A surface rich in lysine and arginine poses a double problem for a binder: the charged tips need polar partners, while the long hydrocarbon stems favor nonpolar company. The site here, a short helical stretch and nearby loops on long-chain-fatty-acid ligase 1 isoform X1 from Malacalcyonacea (possibly a single domain of it), was such a surface. The binder was a nanobody. All structures, and all gains, losses and ties, were computed rather than measured.

Target sequence: MSSDLNLAGICGVGIRNGTLNIIGRKKSIFKLSQGEYVAPDKIENIYIKSPYVAQAFVHGDGLKSCIVGIIVPDEEILMGWATENSLSKTFNELCHNEHVKDMILKDIVARGKEAKLASFEQVKNIKLHSELFSVENGLLTPTLKSKRLTVQKRFAKELHQLLI

Starting nanobody: QVQLVESGGGLVQSGDSLRLSCTASGRTFGIFSMGWYRQAPGKRRELVADIIGDSDIIYADSVKGRFTISRDNTKDTVYLQMNSLKPEDTAVYYCNALDEADDEEYWGKGTQVTVSS

Predicted structure:
């Protein structure tokens, strides 16, 4: 299947609402409830420019008007930040800390503004996750791309909660 | 390749029960989730229930307490027990599976459920 197929910009496993099982799709572009198109790979690539972010996964649901994310923080940078703020916590504990989440969210939204992301292209909330996505844990392809459907399923409850 | 075959649909009256089944065949060793979606005329396909990994289960709010999803891993089969059916449950019900080895979704051809008032 040609990568230039223009059926909803389909390439690969993108818009996987179950309607097109044999046609490749262009990227994992999805449509929000207001009709806006979102390219999560673009947003993820912007967010990893934050020094606090090792990996980013952006998700949206066509029944919702907003998008959310899973962020794996950079451990060295975050532990350095914790030391500077006199916090004696493990990396995992920091990933469950609301102040850490808010700080990282503000930082990635700032990166998005610098890159001129529209308001609907900015995550409204995030979950911090302490384990890197990898080939070994099944969340990345051998070419180190996120397995978007697999990640979505493994974090289905968390993502649904963030989108409420 | 994975093939999904649904059965158990039909015409029933409001308040009745139905049990749907879906059997996966082919290269099933990578299947991570199996579940049910439904699509009513003029509406978008929506999630009904999903079993993810060993035992994580998600239900749509509109079916919680009435529908129960279960899986028999020895037969690569997922079931949807639908109790207290309402006319708004009328839809084509599709089986869905995700194969995490290739990050691919698979769909059945669907089975019609019609609930008369």
């Amino acid at each position: 299947m040609s990568s230039d197929l223009n059926l909803a910009g389909i390439c690969g496993v993108g818009i996987r609402n179950g309607t097109l099982n044999i046609i490749g799709r262009k990227k994992s572009i999805f449509k929000l409830s207001q009709g806006e198109y979102v390219a999560p790979d673009k947003i993820e690539n912007i967010y990893i420019k934050s020094p606090y972010v090792a990996q980013a996964f952006v998700h949206g649901d066509g029944l919702k008007s907003c998008i959310v994310g899973i962020i794996v923080p950079d451990e060295e940078i975050l532990m350095g930040w914790a030391t500077e703020n006199s916090l004696s916590k493990t990396f995992n504990e920091l990933c469950h800390n609301e102040h850490v989440k808010d700080m990282i969210l503000k930082d990635i939204v700032a990166r998005g503004k610098e890159a001129k992301l529209a308001s609907f292209e900015q995550v409204k909330n995030i979950k911090l996750h302490s384990e890197l996505f990898s080939v070994e844990n099944g969340l990345l392809t051998p070419t180190l791309k996120s397995k978007r459907l697999t990640v979505q399923k493994r974090f289905a409850k968390e993502l649904h909660q963030l989108l409420i | 390749q994975v093939q999904l075959v649904e059965s158990g649909g039909g015409l029933v009256q409001s308040g009745d029960s139905l049990r749907l089944s879906c059997t996966a065949s082919g290269r099933t060793f990578g299947i991570f989730s199996m579940g049910w979606y439904r699509q009513a005329p003029g509406k978008r396909r929506e999630l009904v229930a999903d079993i993810i990994g060993d035992s994580d289960i998600i239900y749509a709010d509109s079916v919680k307490g009435r529908f129960t999803i279960s899986r028999d891993n020895t037969k690569d089969t997922v079931y949807l027990q639908m109790n207290s059916l309402k006319p708004e449950d009328t839809a084509v019900y599709y089986c869905n599976a995700l194969d995490e080895a290739d990050d691919e979704e698979y769909w059945g051809k669907g089975t019609q459920v019609t609930v008369s008032s």

Numbering runs sequentially along each chain, not by an antibody convention. Each candidate was made from, and compared with, the best design up to that point, called the parent sequence.

## Candidate 1: F32W+I52N

The binder's F32, in CDR1, lay against target K153 and R154, and its I52, in CDR2, also touched K153. Changing both made predicted binding much weaker. No reliable pose emerged. The larger ring, the loss of a nonpolar contact, or both could have been responsible.

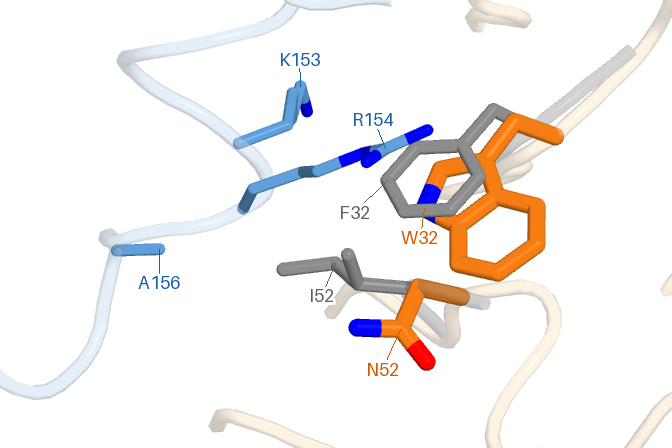
F32W+I52N laid onto the parent's pose near target K153, R154 and A156, with old side chains gray, new ones orange and target residues blue. In every panel, a dashed line is a polar contact in that particular model; some don't hold up in repeat predictions, and the text doesn't count them.

## Candidate 2: E100D

In CDR3, E100 touched target T150 and formed a salt bridge with R154. Shortening it was predicted to be harmless, though no improvement, so the parent stayed. Aspartate kept both interactions and added a backbone hydrogen bond to target K147, while binder S33 lost touch with K153. Either acid apparently could reach the arginine.

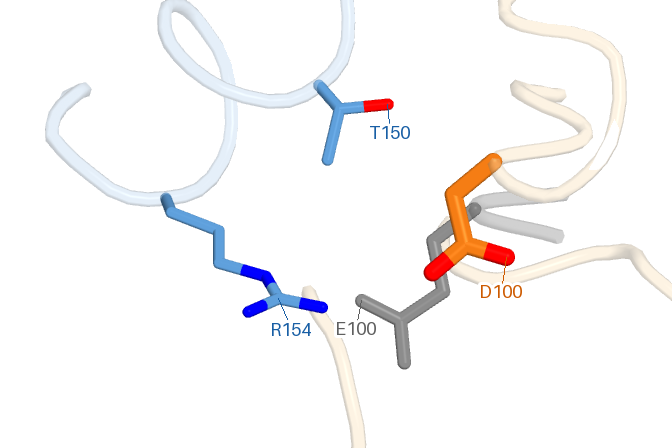
E100D beside target T150 and R154.

## Candidate 3: I58L+L98V

I58, in CDR2, rested on target A156 and K157, while L98, in CDR3, met L149, T150 and K153. The pair outperformed the parent in silico and was carried forward. L58 now touched A156 and H160, V98 kept L149 and K153, and the binder's framework Y37 gained a hydrogen bond to K153. Packing around that lysine may have improved, but this comparison could not divide the credit.

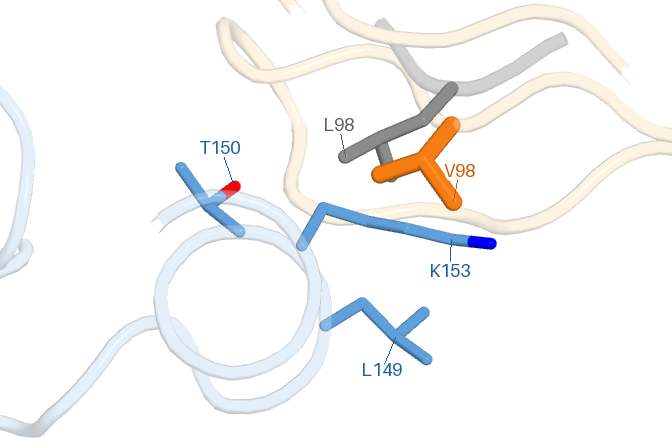
L98V with target L149, T150 and K153.

## Candidate 4: E104K

The binder's E104, in CDR3, formed a salt bridge with target K27. Reversing its charge was expected to enhance affinity, and this became the parent sequence. K104 only grazed target L149, so the contacts did not explain the gain. Removing one acid from a very acidic loop may have eased repulsion within the binder.

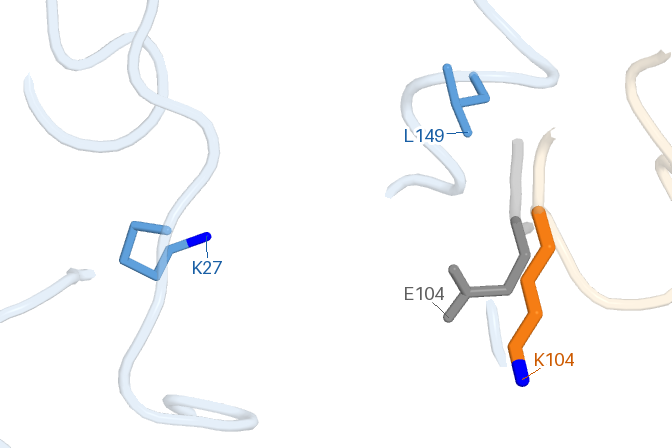
E104K with target K27 and L149.

## Candidate 5: D56G

In the parent, D56 of CDR2 lay against target K157 and paired with its charge. Glycine was predicted to be severely damaging. It scarcely reached K157, and binder E100 lost contact with T150. The missing side chain probably mattered, although glycine's flexibility could also have unsettled the loop.

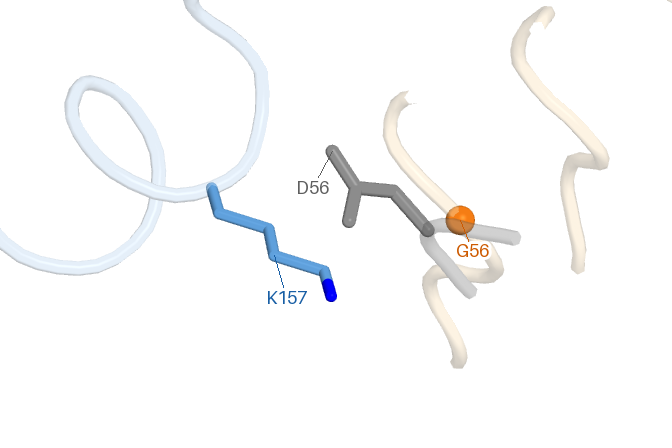
D56G next to target K157.

## Candidate 6: L58E

The binder's L58 covered target A156 and H160. With glutamate there, the design underperformed badly in silico. It had no dependable pose. Despite the basic residues nearby, this spot seemed to call for a nonpolar side chain, perhaps because a carboxylate is costly to strip of water.

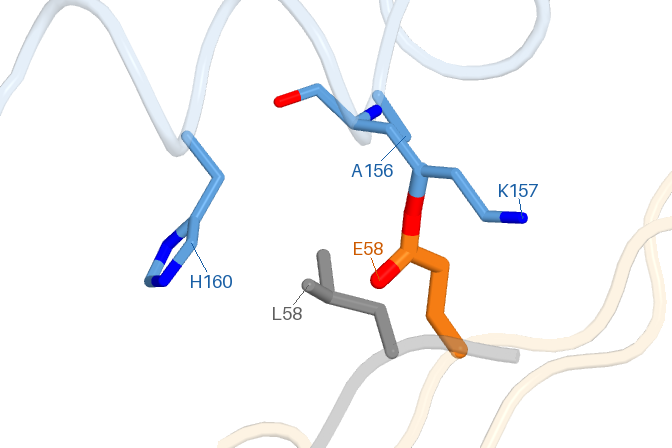
L58E near target A156, K157 and H160.

## Candidate 7: D56E+A101V

Binder D56 held its salt bridge to target K157, whereas A101, in CDR3, only brushed K147. Together the changes were predicted to be tolerated, without displacing the parent. V101 remained peripheral, E56 left K157 and approached the like-charged target E158, and binder E100 lost its bridge to R154. Unless valine compensated, this suggested that the K157 bridge was dispensable, and that glycine's earlier penalty involved more than charge.

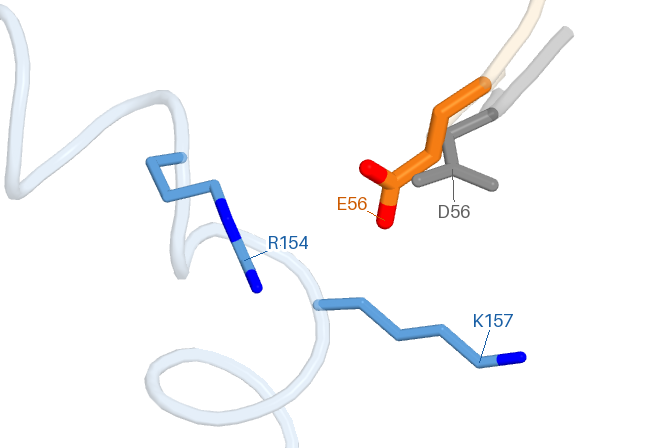
D56E with target R154 and K157.

## Candidate 8: F32L

The ring of binder F32 still sat against target K153 and R154. Predicted binding was stronger with leucine, which was adopted. L32 kept K153 and exchanged R154 for T150. A smaller, branched side chain probably fitted more snugly between these neighboring turns of the helix.

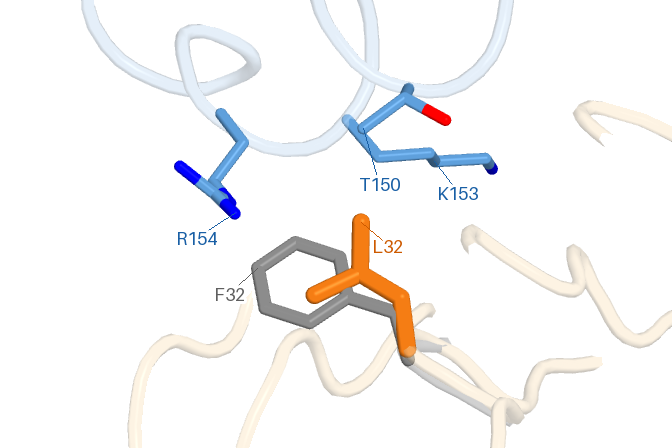
F32L among target T150, K153 and R154.

## Candidate 9: S33G

S33, in CDR1, rested against target K153. Removing its side chain was predicted to be harmful. G33 made little contact, binder Y37 lost its hydrogen bond to K153, and binder L32 shifted from T150 to R154. Although binder D50 gained packing against K153, the small serine apparently helped to organize the lysine's surroundings.

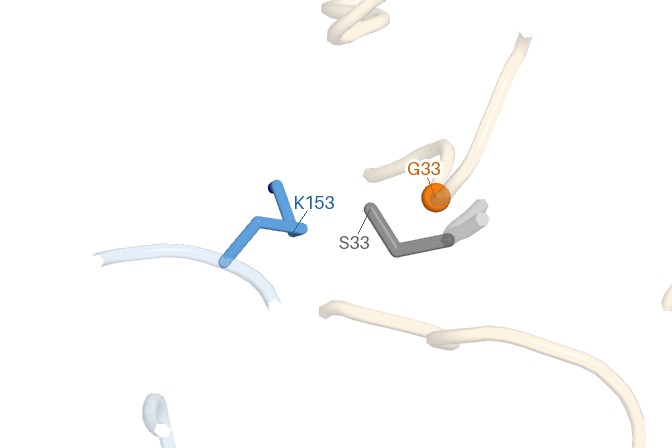
S33G beside target K153.

## Candidate 10: V98L

Binder V98 touched target L149 and K153. Restoring the original leucine was expected to reduce affinity. L98 regained T150, but binder L32 lost both T150 and K153, as though the two leucines competed for space. This isolated a predicted benefit of valine, at least alongside L32, and showed how one residue's added contact can cost its neighbor.

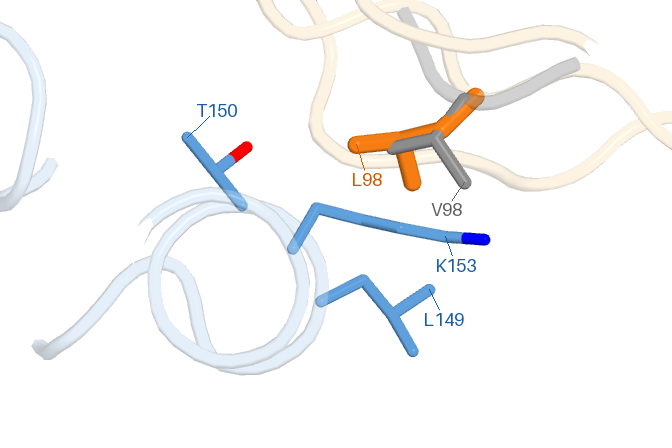
V98L with target L149, T150 and K153.

## Candidate 11: I52E

The binder's I52 lay along target K153. An acid in its place made predicted binding far weaker. No trustworthy pose was found. The lysine already had a charge partner in binder D50, so position 52 probably served to cover its hydrocarbon stem. That reading also fitted candidate 1, which placed polar asparagine here.

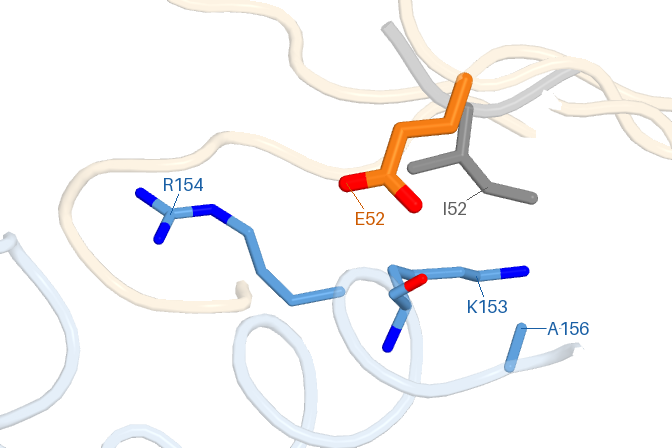
I52E laid onto the parent's pose near target K153, R154 and A156.

## Candidate 12: D103W

D103, in CDR3, touched target K147 and L149 and hydrogen-bonded to the backbone of R148, L149 and T150, as well as to the T150 side chain. Tryptophan was predicted to be highly damaging. The complex could no longer be modelled with confidence. Aspartate likely capped the exposed backbone amides at the start of the helix, a role that a bulky indole cannot fill.

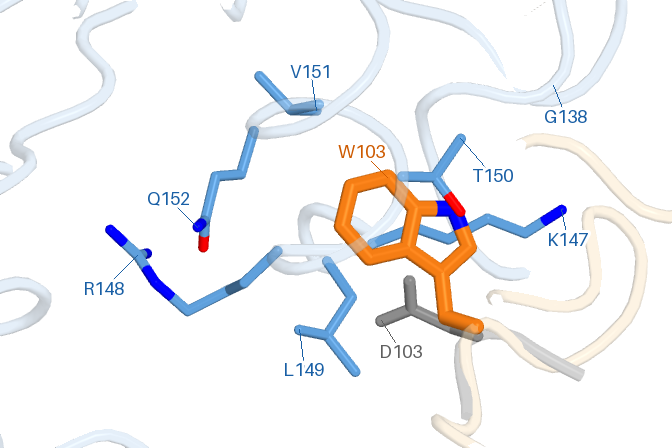
D103W laid onto the parent's pose near target G138 and K147 through Q152.

## Candidate 13: L32W

Binder L32 nestled against target T150 and K153. The tryptophan version underperformed by a wide margin in silico. W32 lost both contacts and merely skimmed R154, suggesting that it was too large for the space. It might therefore have sufficed to cause the predicted loss in candidate 1.

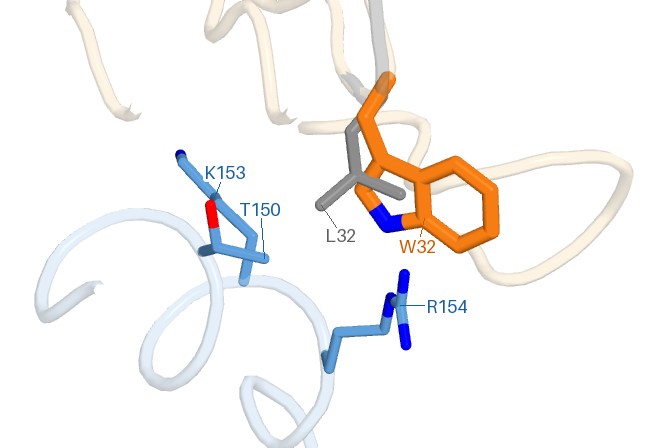
L32W with target T150, K153 and R154.

## Candidate 14: L32Y+L58F

In this parent, binder L32 met target T150 and K153, and binder L58 touched H160. Introducing both aromatic rings was expected to reduce affinity sharply. Yet Y32 added R154 to its contacts and F58 added K157, while binder E100 lost its salt bridge to R154. Tyrosine may have disturbed that arginine, but neither change could be blamed individually.

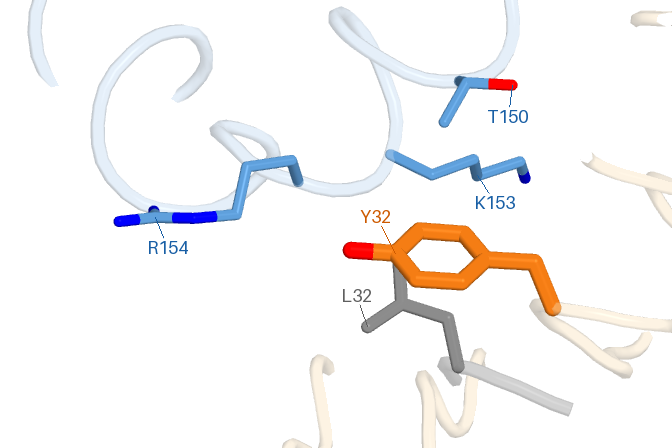
L32Y with target T150, K153 and R154.

## Candidate 15: K104R

The binder's K104 made only glancing contact with target L149. Arginine was predicted to be neutral, and lysine was retained. R104 was equally peripheral, consistent with charge mattering more than shape here.

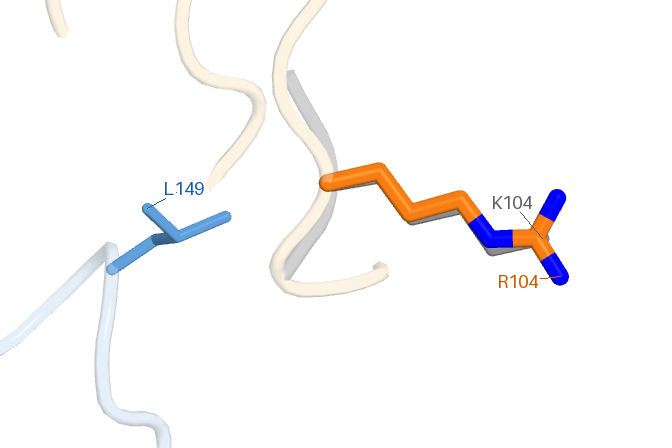
K104R near target L149.

## What the target favors

The best design carried F32L+I58L+L98V+E104K. It far outperformed the starting nanobody in silico, with a confidently modelled interface.

Final nanobody: QVQLVESGGGLVQSGDSLRLSCTASGRTFGILSMGWYRQAPGKRRELVADIIGDSDILYADSVKGRFTISRDNTKDTVYLQMNSLKPEDTAVYYCNAVDEADDKEYWGKGTQVTVSS

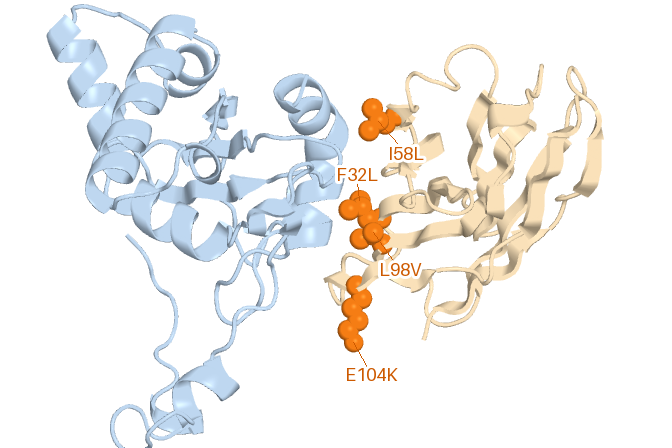
The final complex, with the target pale blue, the binder pale orange and side chains that differ from the start as orange spheres.

The predictions favored a close-fitting enclosure for target K153. Binder D50 and Y37 supplied its salt bridge and hydrogen bond, while L32, S33, I52 and V98 packed around it. Modest size suited this cluster: leucine at 32, valine at 98, and serine rather than glycine at 33.

Acids were favored where they had well-placed partners, with binder D103 at the start of the target helix and glutamate or aspartate at 100 facing target R154. Leucine at 58 covered target H160, and either lysine or arginine suited 104. Binder R44 against target G62 and binder E105 against target L149 completed the interface, although they, like D50 and Y37, were never varied.

The predictions argued against large aromatics at 32, tryptophan at 103, glycine at 33 or 56, and glutamate at 52 or 58. Basic as this surface was, it favored negative charge only at particular positions, with compact nonpolar side chains in between.